Q: What surface does the binder cover?

A: An exposed strand edge, with the neighbouring sheet and loops, on a urease accessory protein from Nocardioides zeae. Every structure and outcome here comes from prediction, not measurement.

Q: The target is MFPGAGASAQVIVQSGSGGIITGDRLRQRISVADGARAQVCGQGAVSVHRRGADAGAVEELELVATTGGHLENLAEPRLLHDDSDLEQHTRVELGQGTVLTVESVVVIGERCNYDSTLEVRVAGRLLARERTRFTGADLPAGTRAVGLLVLAGSGPSAPVVHEAEWVQWERAAAGGAAYGAVSRLPHGAGLAVRVAARDGAALRDAMDRAIGVVHRADGAPEISPS

The starting minibinder is RRFRIRQEREYFVDDEDEVDFVLREVRRNFGGAELVEERRFDDDYRIYFYEFRRNGDVVLRARVTVRREGDRLRIVVEIPGD

The predicted pose of the binder on its target:
């Protein structure tokens, strides 16, 4: 339940099971409309474990922003332990709205698998799809964390993109313990930001700075952990 | 050289100006990728091959397929790793 037009809310999501176990299927749908703003976040990293069953864990997430809605899904990192298998499916649906969504994975184990698909749809039509796949063993040496940030909006809700700040962000990432790249979406619909980092701390630093760029362009306050 | 993170990006655009935009973003995204081959089967089906070099070595390859689907052009960017 989200507030009406002109209001904002922060929703904190907690796992009742202490993590994600292979065989789990988790589904969330979050919808913001009528000029409302909402930010959904977690309270800490989510471990992904194998327990017995052969099927991998699946997270399905639908993020909907319509009629001036502004939705931020600032998900906490998923920690992939040995023998874990995580599929993520995110659908961003825009009807004159804006969505910011963050996905982060920290690879703890070597025998783990990750497969993520994120779709951006405008007025029911697919605009863009991003897919990322790897195993823990296949990651480059010195890379233990991977992140994706997507900022997308349609029509009057299309986000403002400050190119100079994003160039600076890319340079800062390349000079540190992370590699980062920004790709603009067609139709002026926004951007996708990808990060590959040494560890979870380097990933968090890069992603937090990217969120900061988004918030400064939007005029919204920076997100700080309290 | 061991970038085994496999990425696939897919875009749906309306015209050739938007195809050009996506191709420019691909080149920019990887530090000035070089187009090494273009295969054109017809106006509605084309494949572009890009190489991304660091210190003279190819570190990544990308294949970009442009294909008409109905009233739109579908662009698929595949980054299969080294």
């Amino acid at each position: 339940m989200f507030p009406g037009a002109g209001a904002s809310a922060q929703v904190i999501v907690q796992s009742g099971s202490g993590g994600i176990i292979t065989g789990d299927r988790l589904r969330q749908r979050i919808s913001v409309a009528d000029g409302a703003r909402a930010q959904v976040c977690g309270q800490g990293a989510v471990s992904v474990h194998r327990r017995g069953a052969d099927a991998g864990a699946v997270e399905e997430l639908e993020l909907v922003a319509t009629t001036g809605g502004h939705l931020e899904n600032l998900a906490e990192p998923r920690l992939l332990h040995d023998d874990s298998d995580l599929e993520q499916h995110t659908r961003v649906e825009l009807g004159q709205g804006t969505v910011l969504t963050v996905e982060s994975v920290v690879v703890i184990g070597e025998r783990c698998n990750y497969d993520s698909t994120l779709e951006v749809r405008v007025a029911g039509r697919l605009l863009a799809r991003e897919r990322t796949r790897f195993t823990g063993a296949d990651l480059p040496a010195g890379t233990r964390a991977v992140g994706l940030l997507v900022l997308a909006g349609s029509g009057p809700s299309a986000p403002v993109v400050h190119e100079a700040e994003w160039v600076q962000w890319e340079r800062a990432a390349a000079g540190g313990a992370a590699y980062g790249a920004v790709s603009r979406l067609p139709h002026g619909a926004g951007l996708a930001v990808r990060v590959a980092a040494r560890d979870g701390a380097a990933l968090r630093d890069a992603m937090d700075r990217a969120i900061g760029v988004v918030h400064r362009a939007d005029g919204a306050p920076e997100i700080s952990p309290s | 050289r061991r970038f085994r993170i496999r990425q696939e990006r897919e875009y749906f655009v309306d015209d050739e100006d938007e195809v050009d935009f996506v191709l420019r973003e691909v080149r920019r995204n990887f530090g000035g990728a070089e187009l090494v081959e273009e295969r054109r089967f017809d106006d509605d089906y084309r494949i572009y091959f890009y190489e991304f070099r660091r210190n003279g070595d190819v570190v990544l390859r990308a294949r970009v397929t442009v294909r008409r689907e109905g009233d739109r052009l579908r662009i698929v960017v595949e980054i299969p790793g080294d």

Is binding lower or higher after mutating the binder's phenylalanine 3 to threonine, glutamate 8 to aspartate, glutamate 18 to threonine and arginine 72 to leucine?

A: Lower, by prediction. Asp8 gains a salt bridge to target Arg133, but the binder loses hydrogen bonds to Leu126 and His187 and a salt bridge to Arg125, which may outweigh it.

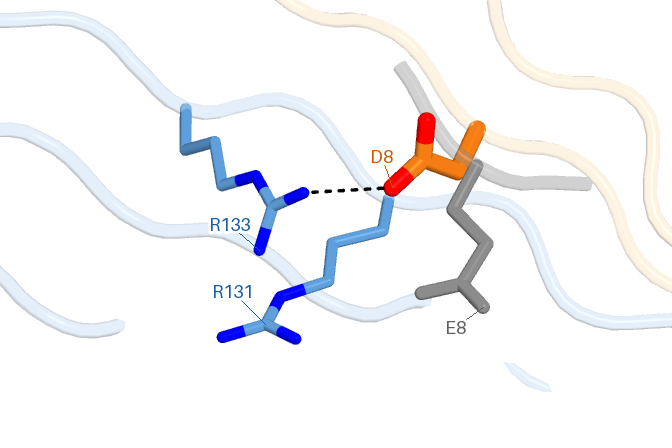
Glutamate 8 to aspartate beside Arg131 and Arg133, with the old side chain gray, the new orange and target residues blue. In every panel, a dashed line is a polar contact in that particular model; the text follows the consensus of the predictions, so the two can differ.

Q: How do arginine 2 to phenylalanine, phenylalanine 3 to histidine, glutamate 10 to lysine and phenylalanine 12 to glutamine compare with the running best?

A: They probably underperform it badly, and no reliable complex emerges. In the binder's first strand, Glu10 pairs with target Arg129 and Phe12 rests against Leu126; charge reversal and lost packing are plausible causes.

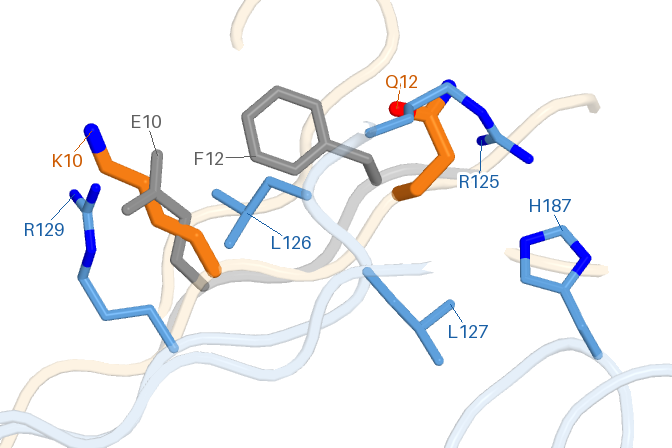
Phenylalanine 12 to glutamine and glutamate 10 to lysine near target Leu126 and Arg129.

Q: Better, worse or tie: phenylalanine 3 to tryptophan, isoleucine 5 to leucine, arginine 9 to leucine and phenylalanine 21 to leucine?

A: Predicted worse. Binder positions 3 and 5 let go of target Pro140, Leu9 cannot form a salt bridge with Glu130, and helix residue 21 leaves Arg184 through Pro186.

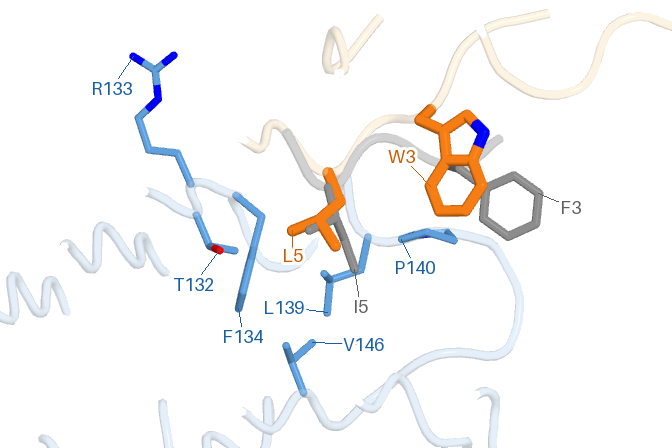
Isoleucine 5 to leucine and phenylalanine 3 to tryptophan near target Phe134 and Pro140.

Q: Does binding fall or rise with arginine 4 to glutamine, glutamine 7 to leucine, glutamate 10 to aspartate and phenylalanine 21 to methionine?

A: Neither; the prediction is essentially unchanged. Asp10 keeps the salt bridge to target Arg129, and Met21 still touches Arg184. Leu7 adds packing with Thr132, perhaps offsetting contacts lost by binder Arg72.

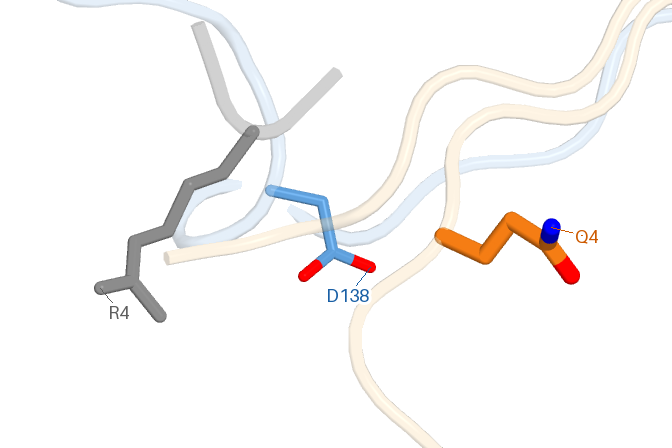
Arginine 4 to glutamine near target Asp138, with the old binder overlaid on the new pose.

Q: Evaluate glutamate 10 to aspartate, tyrosine 11 to valine, glutamate 18 to isoleucine and phenylalanine 21 to isoleucine.

A: This variant probably falls far short, with no dependable placement. Since Asp10 is tolerated in the previous variant, suspicion falls on removing the rings beside target Pro186 or the hydrogen bond to His187.

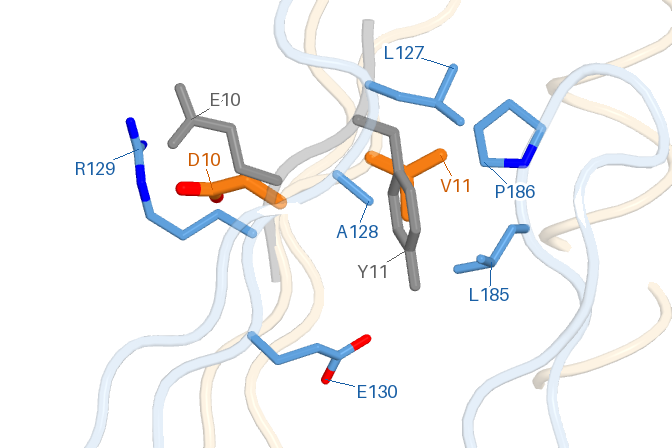
Glutamate 10 to aspartate and tyrosine 11 to valine near target Arg129 and Pro186.

Q: How would you tag tyrosine 11 to phenylalanine with glutamate 25 to alanine?

A: Much worse, as modelled. Phe11 still lies against target Ala128 and Pro186, whereas Ala25 gives up a salt bridge, a hydrogen bond and packing with Arg184. That suggests the helix needs its acid, though the missing tyrosine hydroxyl could also matter.

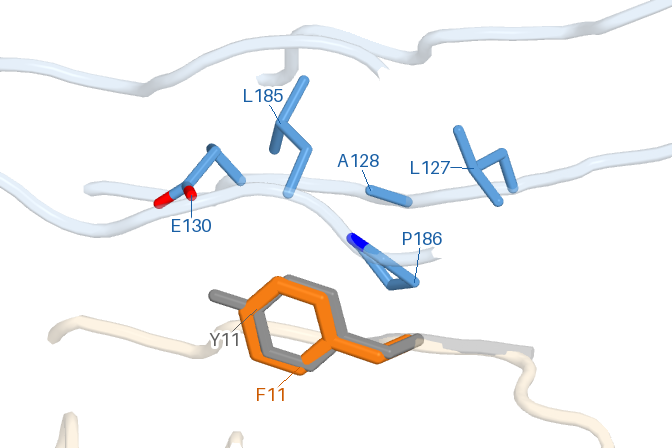
Tyrosine 11 to phenylalanine near target Ala128 and Pro186.

Q: Is binding lower or higher after arginine 2 to tyrosine, arginine 6 to lysine, glutamate 8 to lysine and arginine 28 to serine?

A: About the same, as computed. Both lysines keep their backbone hydrogen bonds, to target Arg133 and Arg131, which need no particular side chain. Ser28 drops a salt bridge to Glu170, while binder Phe3 gains packing with Tyr179 and Ala196.

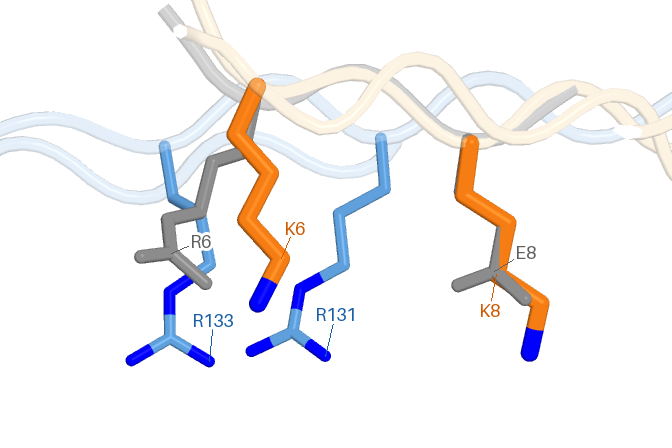
Arginine 6 to lysine and glutamate 8 to lysine beside target Arg131 and Arg133.

Q: Evaluate phenylalanine 3 to valine, arginine 4 to histidine, tyrosine 11 to lysine and arginine 28 to phenylalanine.

A: They probably trail the running best by far, leaving the binder's position uncertain. Lys11 replaces a ring with a charge beside nonpolar target Ala128 and Pro186, a possible cause.

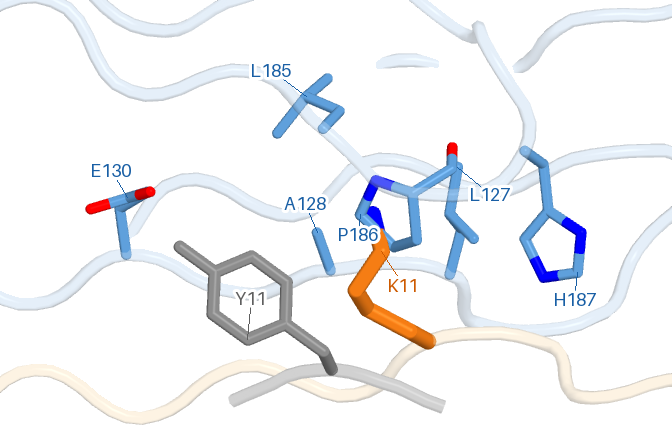
Tyrosine 11 to lysine near target Ala128 and Pro186, overlaid on the earlier design's pose.

Q: Which tag fits isoleucine 5 to glutamate, arginine 6 to lysine, phenylalanine 12 to leucine and aspartate 71 to glutamate?

A: Predicted much worse. Glu5 brings charge against hydrophobic target Phe134 and Leu139, Leu12 only grazes Leu126, and Glu71 loses the salt bridge to Arg125. Any could contribute.

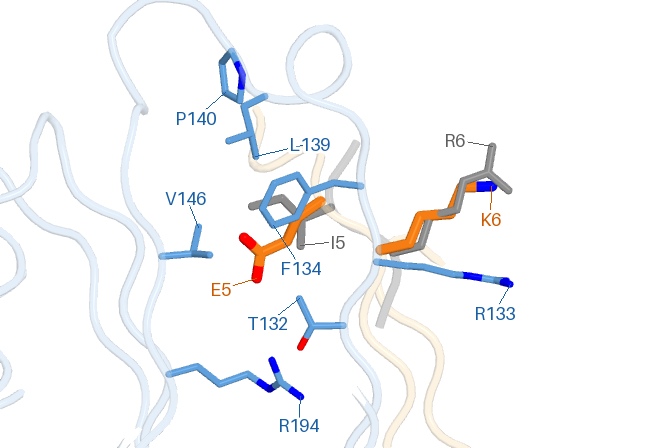
Isoleucine 5 to glutamate and arginine 6 to lysine near target Arg133, Phe134 and Leu139.

Q: Does binding fall or rise with phenylalanine 3 to tyrosine and phenylalanine 12 to tyrosine?

A: It is predicted to rise, making this the running best. Tyr12 preserves the packing with target Leu126 and backbone pairing with Leu127, while Tyr3 has no stable contact. The contacts leave the gain unexplained.

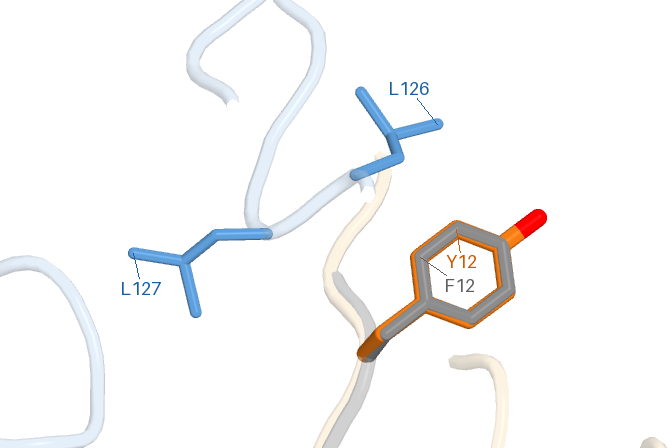
Phenylalanine 12 to tyrosine beside target Leu126 and Leu127.

Q: Evaluate arginine 4 to lysine, arginine 9 to leucine, arginine 28 to lysine and phenylalanine 52 to tyrosine.

A: They probably match the running best, which stays. Leu9 packs against target Arg194 instead of crowding it with positive charge, but Lys28 loses the Glu170 salt bridge and approaches Arg184. These effects may cancel.

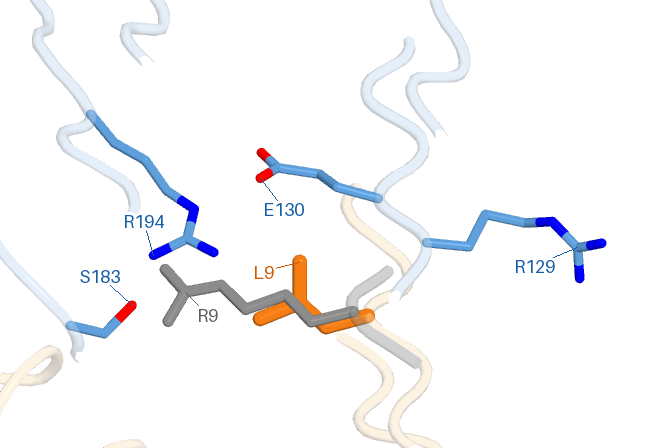
Arginine 9 to leucine near target Glu130 and Arg194.

Q: Better, worse or tie: arginine 9 to leucine, asparagine 29 to alanine, phenylalanine 30 to tyrosine and alanine 33 to leucine?

A: Predicted better, and all four carry forward. Leu9 again removes a like charge beside target Arg194, this time with binder Arg28 retained, and Val22 reaches Pro186. Ala29, Tyr30 and Leu33 make little or no contact, so the credit is unclear.

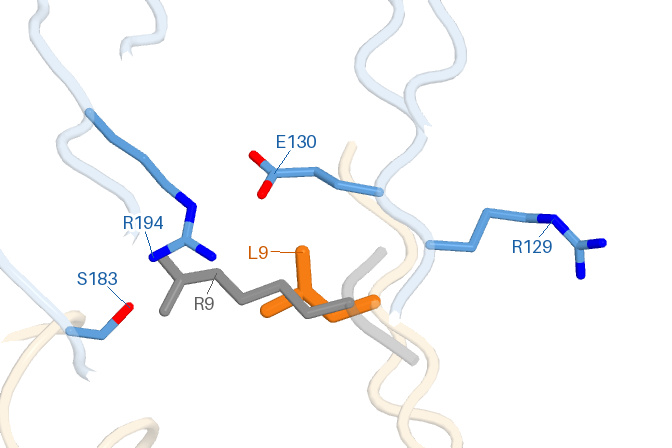
Arginine 9 to leucine near target Glu130, Ser183 and Arg194.

Q: Is binding lower or higher after arginine 2 to proline, arginine 6 to proline, glutamate 25 to aspartate and arginine 54 to glutamate?

A: Higher, by prediction, and this becomes the running best. Asp25 loses the salt bridge to target Arg184 but keeps the hydrogen bond to its backbone. Pro6 gives up backbone pairing with Arg133 and removes a like charge there. Binder Tyr3 gains Ala181 and Arg194, perhaps because the prolines stiffen its loop.

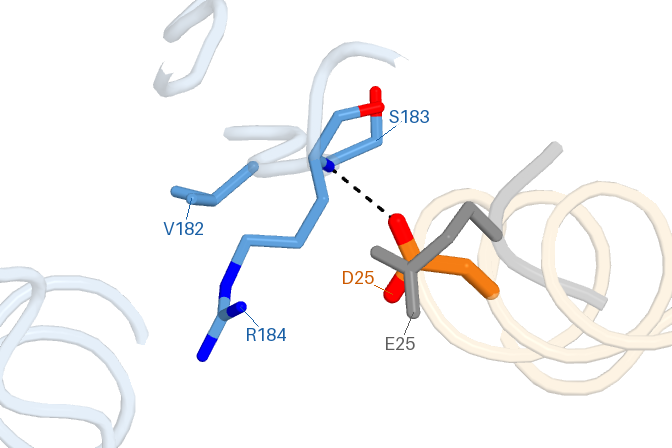
Glutamate 25 to aspartate beside target Ser183 and Arg184.

Q: Evaluate tyrosine 3 to phenylalanine, aspartate 14 to glycine, tyrosine 30 to leucine and aspartate 71 to glycine.

A: They probably underperform by a wide margin. Both tyrosines now touch target Ala181, and neither replacement does. Tyr30's hydrogen bond to Arg194 and Asp71's salt bridge to Arg125 also vanish, and the glycines may loosen the binder's loops.

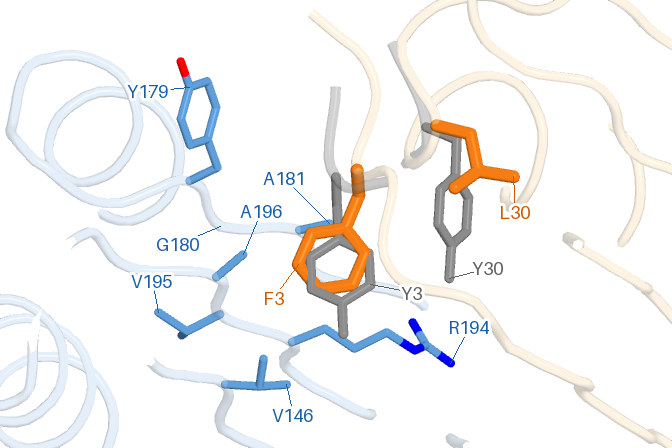
Tyrosine 3 to phenylalanine and tyrosine 30 to leucine near target Ala181 and Arg194.

Q: How would you tag arginine 4 to isoleucine with tyrosine 12 to arginine?

A: Worse, as modelled. Arg12 keeps the strand pairing but may repel nearby target Arg129, and binder positions 4 and 5 ease away from Pro140.

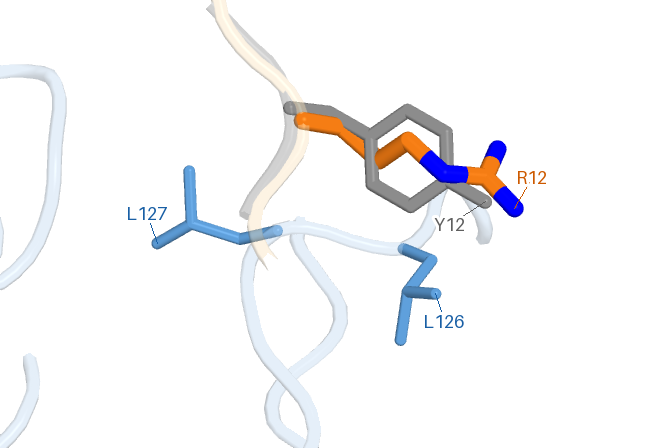
Tyrosine 12 to arginine beside target Leu126 and Leu127.

Q: Which design comes out best?

A: The variant with both new prolines, predicted to be far better than the start: RPYRIPQELEYYVDDEDEVDFVLRDVRRAYGGLELVEERRFDDDYRIYFYEFRENGDVVLRARVTVRREGDRLRIVVEIPGD

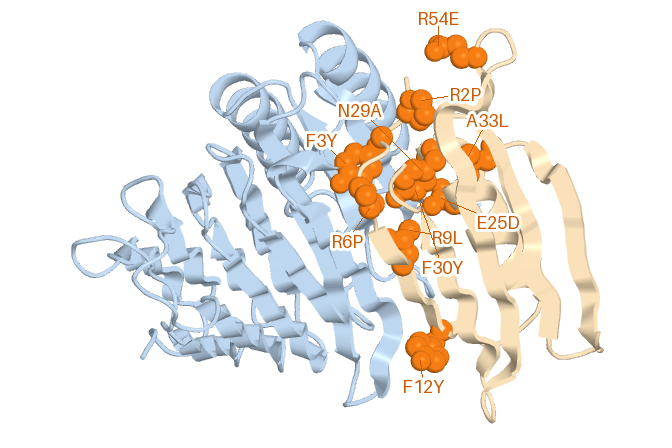
The final complex, with the target pale blue, the binder pale orange and changed side chains as orange spheres.

Q: What does this target want from a binder?

A: The predictions favor a strand whose positions 8, 10 and 12 pair with the backbone of target Arg131, Arg129 and Leu127. They favor an acid at 10 for Arg129, tyrosine at 11 against Pro186, and an aromatic at 12 against Leu126. Around that strand, they favor hydrophobic Ile5 by target Phe134, tyrosines at 3 and 30 by Ala181 and Arg194, an acid at 25 by Arg184, and Asp71 facing Arg125.

They disfavor positive charge at binder positions 10 through 12, an acid at 5 and alanine at 25. These mutations all come in groups, so each preference remains an inference.